Designing a minibinder against a bacterial tetrapyrrole methylase domain-containing protein

Our target is a bacterial tetrapyrrole methylase domain-containing protein, with this sequence: MKNNNEGRLTIISLPIGNLKDITIRALEELESSDLIFCEDTRTTIKLLNHYNIKNKLMSYHEHSDVKTRKFIIDEIENGKNVSLVSDASTPLFQTLVIN

We start from this 84-residue minibinder: DDLDEEIEELYNEIQELIEEIQKLAKGKFKNFLFHNFIFAFDHDHDHDHDHDFDHRLYYLQIRAQFFAPIKTLRQFLRDLKALQ

Folding the sequences together gives this model.
């Protein structure tokens, strides 16, 4: 399926509030990726550390500078397997859940 | 019910965004031909709803897990378009 020169983008939607809800498939993809981008590195690094996943982690969001936003695309174009993580820790959801 | 329809609409939006990203990447980048999407919440571990399970909270969690990647996909699509 995958060619040596083809990059891959995998979008991973993380569980909300409980790291134990993450699937084995998601953990395998995070571990096998060449690079992980996420909106909030603080949340994602906690998950990676909990599961002892050693991988490069960078932030990616609309307020990142242009070079950072271009870098994710360049890595895929260069044949890298990239995971882009979105977490569901939005302020609205946290308000509804907490109290 | 209305919540099931909302989840399906969010899923369809995700699929539409993925298709648009794949189309643009295929036409613009020769080395960007594959795209995959993984929901990382555990349907298999949480497939049985017991007596104490808060179905409303679970539904809100699932909805947010569909909504969050839409934001991420839209941002990635914007960045992909900007590299024209």

Every structure and binding effect we discuss is a computed prediction, and none is an experimental measurement.

We begin with two binder loop edits, N31H and F34E. N31 makes a backbone hydrogen bond to target G7 and touches E77, while F34 rests against target R8 and bonds to the L9 backbone. The calculation has no real preference. H31 keeps the G7 bond and meets target N5 and E6, whereas E34 holds no lasting contact. Gain and loss may cancel. The starting design remains our template, the best design so far.

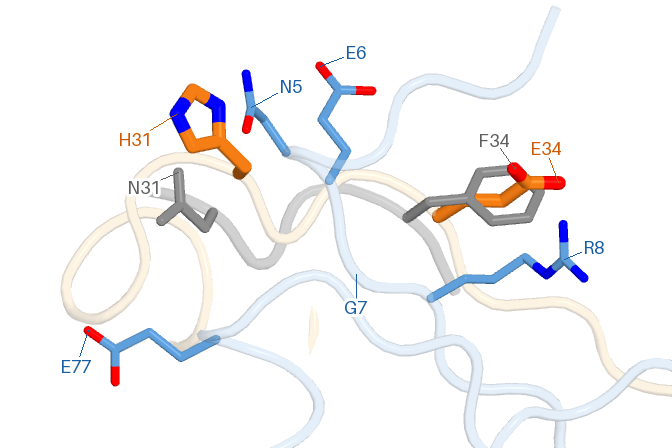
N31H and F34E are shown near target N5, E6, G7, R8 and E77, with old side chains gray, new ones orange and target residues blue. In every panel, a dashed line is a polar contact in that particular model; the text follows the consensus of the predictions, so the two can differ.

Next come I38M and Q61N. I38, on the binder's strand, lies against target T10, R25, A26 and E29 and pairs with the backbone of I11 and S13. Binder Q61 only grazes target I16 and F93. This variant is neither favored nor disfavored, so the template stands. N61 touches target I16, but M38 has no steady partner, and the contacts don't explain why that loss costs so little.

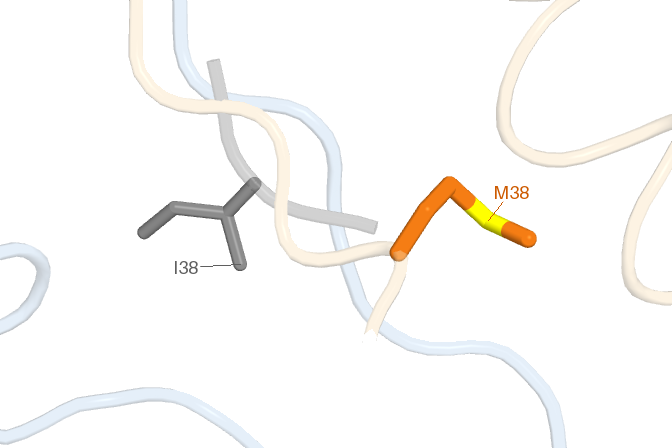
I38M is shown with the old binder laid onto the new pose, and no target residue is near enough to draw.

Now consider N36R with Q75M. Binder N36 makes backbone bonds to target L9 and I11, and Q75, on the binder's second helix, touches target Y60 and E62. The calculation favors this pair, and it becomes the template. R36 keeps the I11 bond and touches target T10, though it nears the like-charged R25. M75 lies against target Y60 and H61. Flexible, nonpolar methionine plausibly suits those rings, but we can't divide the credit.

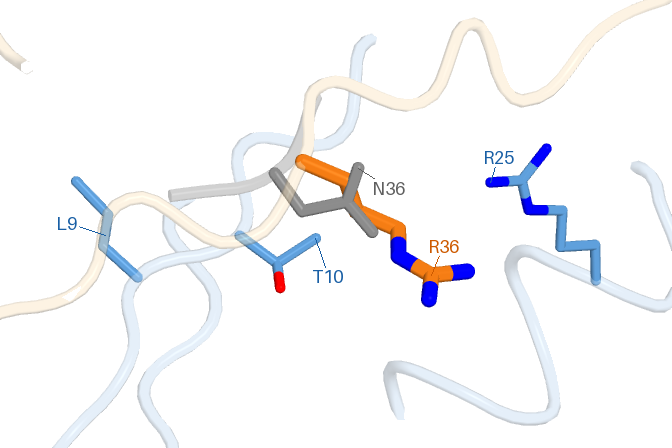
N36R is shown with target L9, T10 and R25.

M75Y revisits that site beside target Y60 and H61, together with D79N. Binder D79 hydrogen-bonds to target Y60 and forms a salt bridge with R69. The calculation is indifferent, and we keep the template. Y75 adds a contact with target E62. N79 gives up the salt bridge but keeps the Y60 bond and finds the R69 backbone, suggesting that a neutral polar group can serve here.

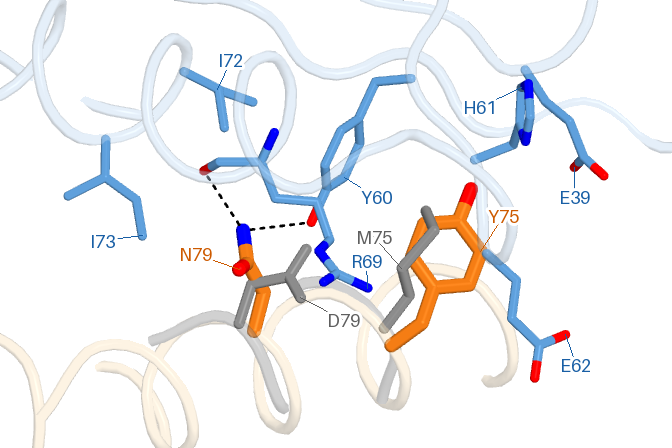
M75Y and D79N are shown with target residues including Y60, H61, E62 and R69.

Then we have L60I and D79V. Binder L60 touches target L96, and D79 has its polar links to target Y60 and R69. This variant is strongly disfavored. No reliable pose emerges, so we have no new contacts to read. Unlike aspartate or asparagine, valine has no side-chain group to bond with target Y60. Both new residues also branch near the backbone, which may strain their helix.

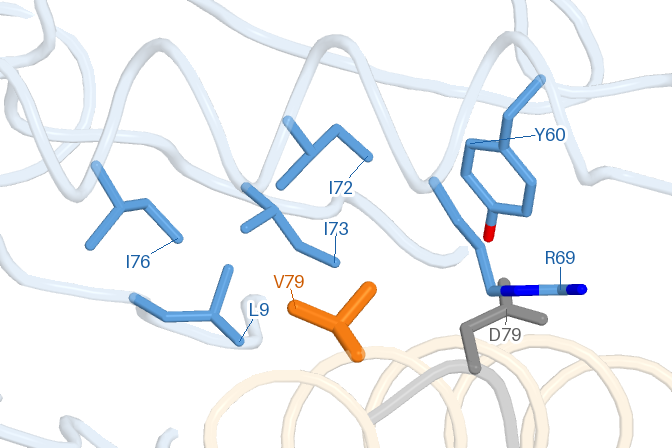
D79V is shown with target residues including Y60, R69, I72 and I73.

Take L33K and F37V. Binder L33 touches target E6 and bonds to the backbone of G7 and L9, while F37 covers target I11 and S13. These edits are favored by the calculation, and both enter the template. K33 keeps the old contacts and adds target R8, V37 retains I11, and binder H35 gains a hydrogen bond to target T10. Lysine may suit the acidic E6, and valine generally suits strands, so either could be responsible.

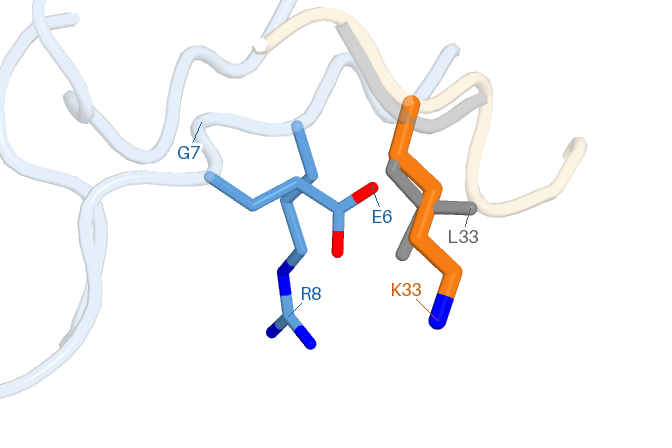
L33K is shown with target E6, G7 and R8.

We turn to F34K and A40V. In this template, binder F34 sits on target L9 and I11, and A40 touches target I22 and bonds to the S13 backbone. The calculation disfavors the pair, so neither is kept. K34 finds no stable contact, and the pose shifts, bringing V40 against target I12, R25 and A26. Binder N31 loses its bonds to target G7 and E77. The missing ring or the extra bulk could have displaced the strand.

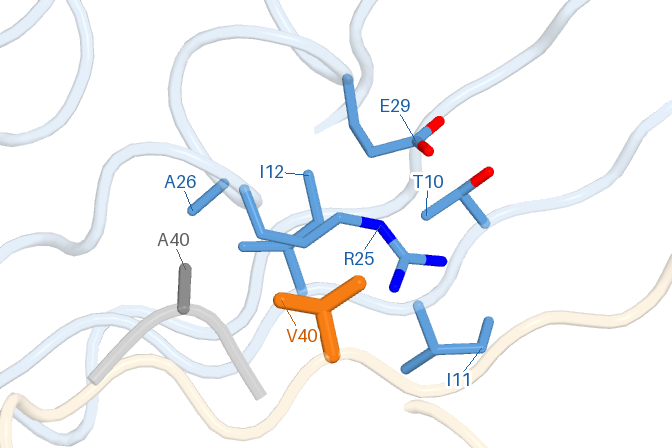
A40V is shown, with the old binder laid onto the new pose, near target residues including I12, R25 and A26.

K33R and Q61R introduce two arginines. Binder K33 lies along target E6 and R8, and Q61 touches target I16. The calculation sees little difference, and the template stays. R61 forms a salt bridge with target D21, while R33 keeps its backbone bonds but sits near the positive target R8. Attraction in one place may be offset by repulsion in the other.

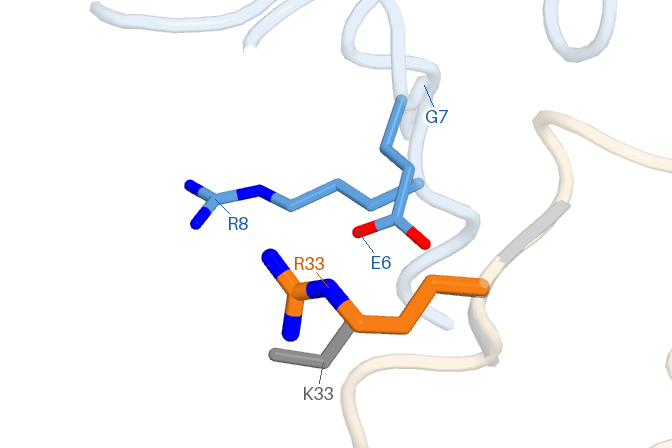
K33R is shown with target E6, G7 and R8.

Now for F34Y and F76W. Binder F34 contacts target L9 and I11, and F76 nestles among target L9, Y60, I72, I73 and I76. The result is heavily disfavored, and we discard it. Y34 retains only a backbone bond to target L9, and W76 loses Y60 and I76. Binder K33 and H35 also lose their backbone bonds to L9. The larger, more polar rings may fit this greasy patch poorly enough to upset the neighboring backbone pairing.

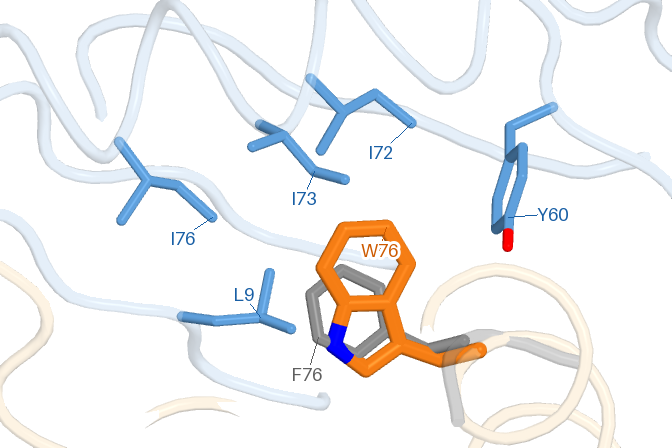
F76W is shown with target L9, Y60, I72, I73 and I76.

Our next variant combines F29L and K71R. Binder F29 leans on target I73 and E77, and K71 forms a salt bridge with target E39. Here the calculation favors the edits, giving us a new template. L29 touches the same partners as before. R71 keeps the bridge and also bonds to the backbone of target D87. Arginine's broad charged group can engage both at once, which may help, although leucine could contribute too.

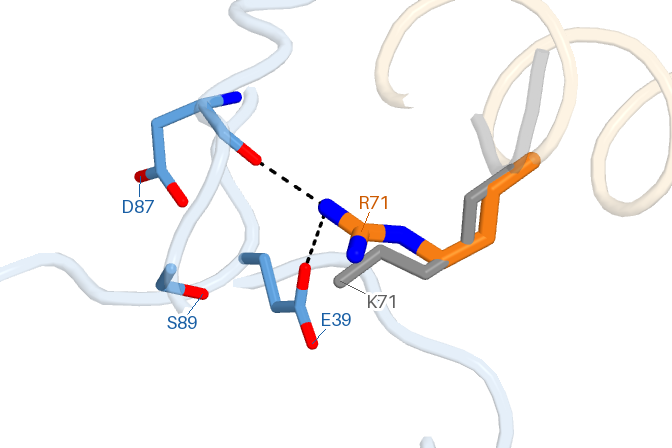
K71R is shown with target E39, D87 and S89.

L29F restores phenylalanine beside target I73 and E77, and it comes with I38D. Binder I38 now contacts target T10, I12, A26 and E29. This combination is disfavored and set aside. F29 has the same partners as leucine. D38 keeps its backbone pairing but loses target T10 and E29. An acid is probably unwelcome beside nonpolar I12 and A26 and acidic E29, even though binder R36 gains a salt bridge to E29.

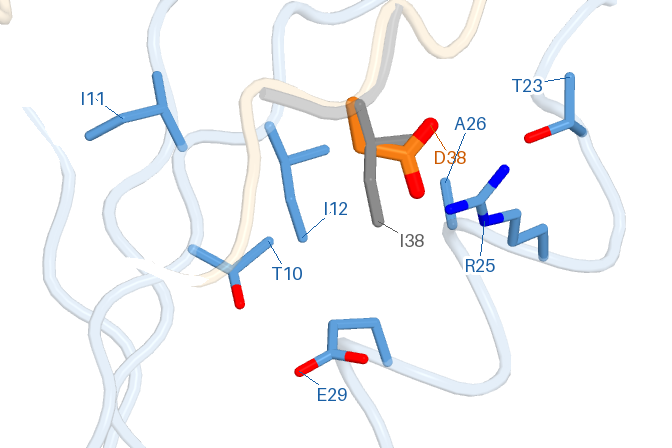
I38D is shown with target residues including T10, I12, A26 and E29.

I38D appears again, at the same site by target I12 and A26, this time with P69Q. Binder P69 rests on target S13. The calculation disfavors this variant, leaving the template in place. Q69 adds a hydrogen bond to S13, but D38 loses its backbone pairing and merely brushes target T23. With both aspartate variants faring poorly, that residue is the likely culprit, though it is never tested alone.

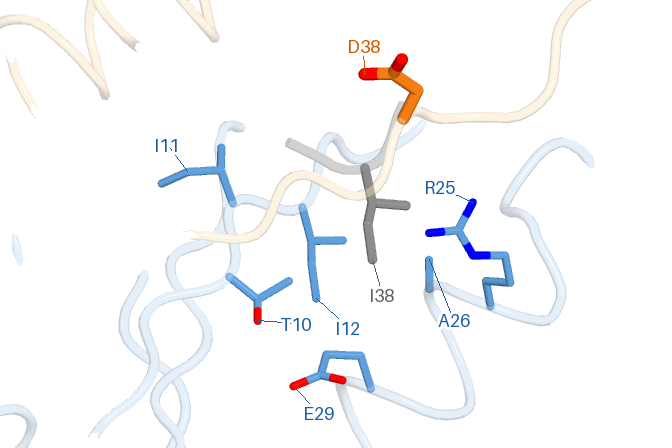
I38D is shown with target T10, I11, I12, R25, A26 and E29.

Consider L29F with F32G. Binder L29 touches target I73 and E77, and F32 covers target L9 and I76. The pair is disfavored, so we don't carry it forward. F29 extends to I76, but G32 makes no lasting contact, and binder F34 loses target I11. Glycine removes nonpolar cover and probably loosens the loop. The return to phenylalanine at 29 may also carry a cost.

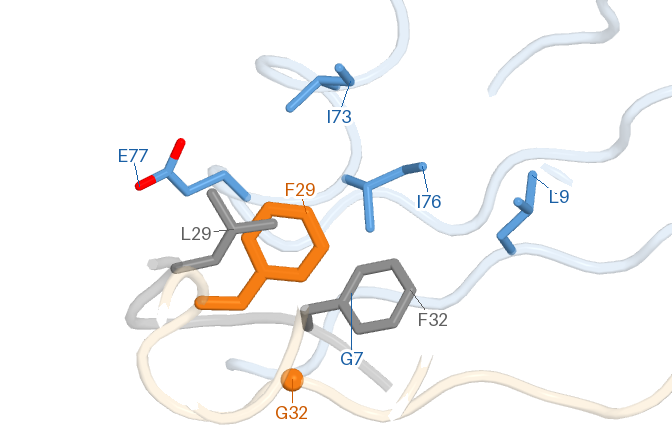
L29F and F32G are shown with target G7, L9, I73, I76 and E77.

With V37I and Q61I, we edit binder residues that touch target I11 and I16, respectively. The calculation rates the variant about level with the template, which we retain. Each isoleucine keeps its predecessor's partner. Position 37 seems to accept either branched side chain, and position 61 has now taken polar, charged and nonpolar residues with little apparent effect.

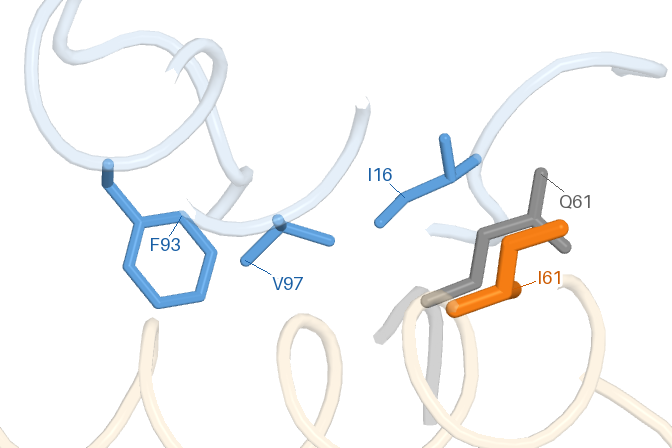
Q61I is shown with target I16, F93 and V97.

Here are F34V and D42Y. Binder F34 spans target L9 and I11, while D42 has only glancing contact with target D21 and T23. The calculation disfavors them, and the template holds. V34 hardly reaches L9, Y42 finds no steady partner, and binder H35 loses its hold on target T10. Valine may be too short to replace the ring, though glutamate at 34 was tolerated in the earlier setting alongside N31H.

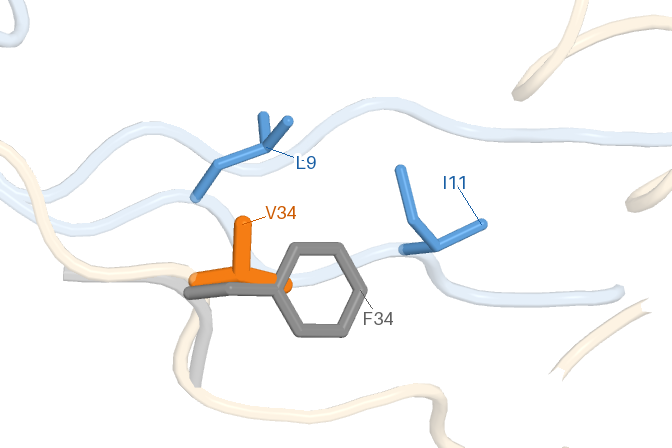
F34V is shown with target L9 and I11.

We come to R36G and I38V. Binder R36 bonds to the target I11 backbone and lies against R25, and I38 contacts target T10, I12, A26 and E29. This variant is disfavored by the calculation and isn't adopted. Both positions keep their backbone bonds, but G36 loses R25, and V38 trades I12 and E29 for R25. Removing a like-charge neighbor is evidently not enough, perhaps because glycine adds flexibility and valine fills less space.

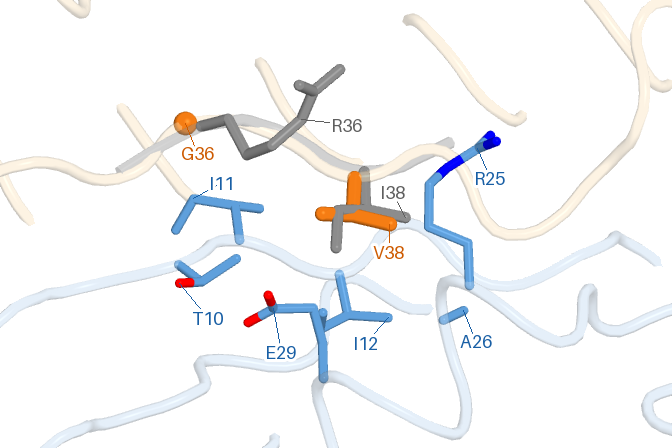
R36G and I38V are shown with target residues including I11, I12, R25 and E29.

The best design overall is therefore the template reached with F29L and K71R, which also carries L33K, N36R, F37V and Q75M. The calculation strongly favors it over the start and predicts its interface with confidence. Its sequence is: DDLDEEIEELYNEIQELIEEIQKLAKGKLKNFKFHRVIFAFDHDHDHDHDHDFDHRLYYLQIRAQFFAPIRTLRMFLRDLKALQ

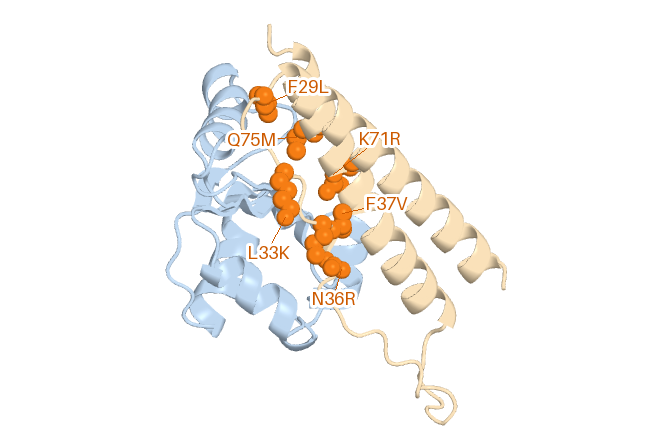
The whole final complex is shown with the target pale blue, the binder pale orange and the side chains that differ from the start as orange spheres.

So what does this target want? The predictions favor a binder whose loop and strand, from about 33 to 40, pair with the target backbone between G7 and S13. They favor nonpolar cover for target L9, I11, I73 and I76, supplied by binder L29, V37 and phenylalanines at 32, 34 and 76. Binder I38 suits the spot by target I12 and A26, though methionine is tolerated, and lysine at 33 and arginine at 36 belong to favored pairs.

Along the binder's helix, the predictions favor arginine at 71 for target E39 and D87, methionine or tyrosine at 75 against target Y60 and H61, and aspartate or asparagine at 79 for target Y60 and R69. Binder position 61 looks permissive. They argue against aspartate at 38, glycine at 32 or 36, valine at 40 or 79, tryptophan at 76 and most replacements of F34. Since every edit came with a partner, these preferences remain inferences from pairs.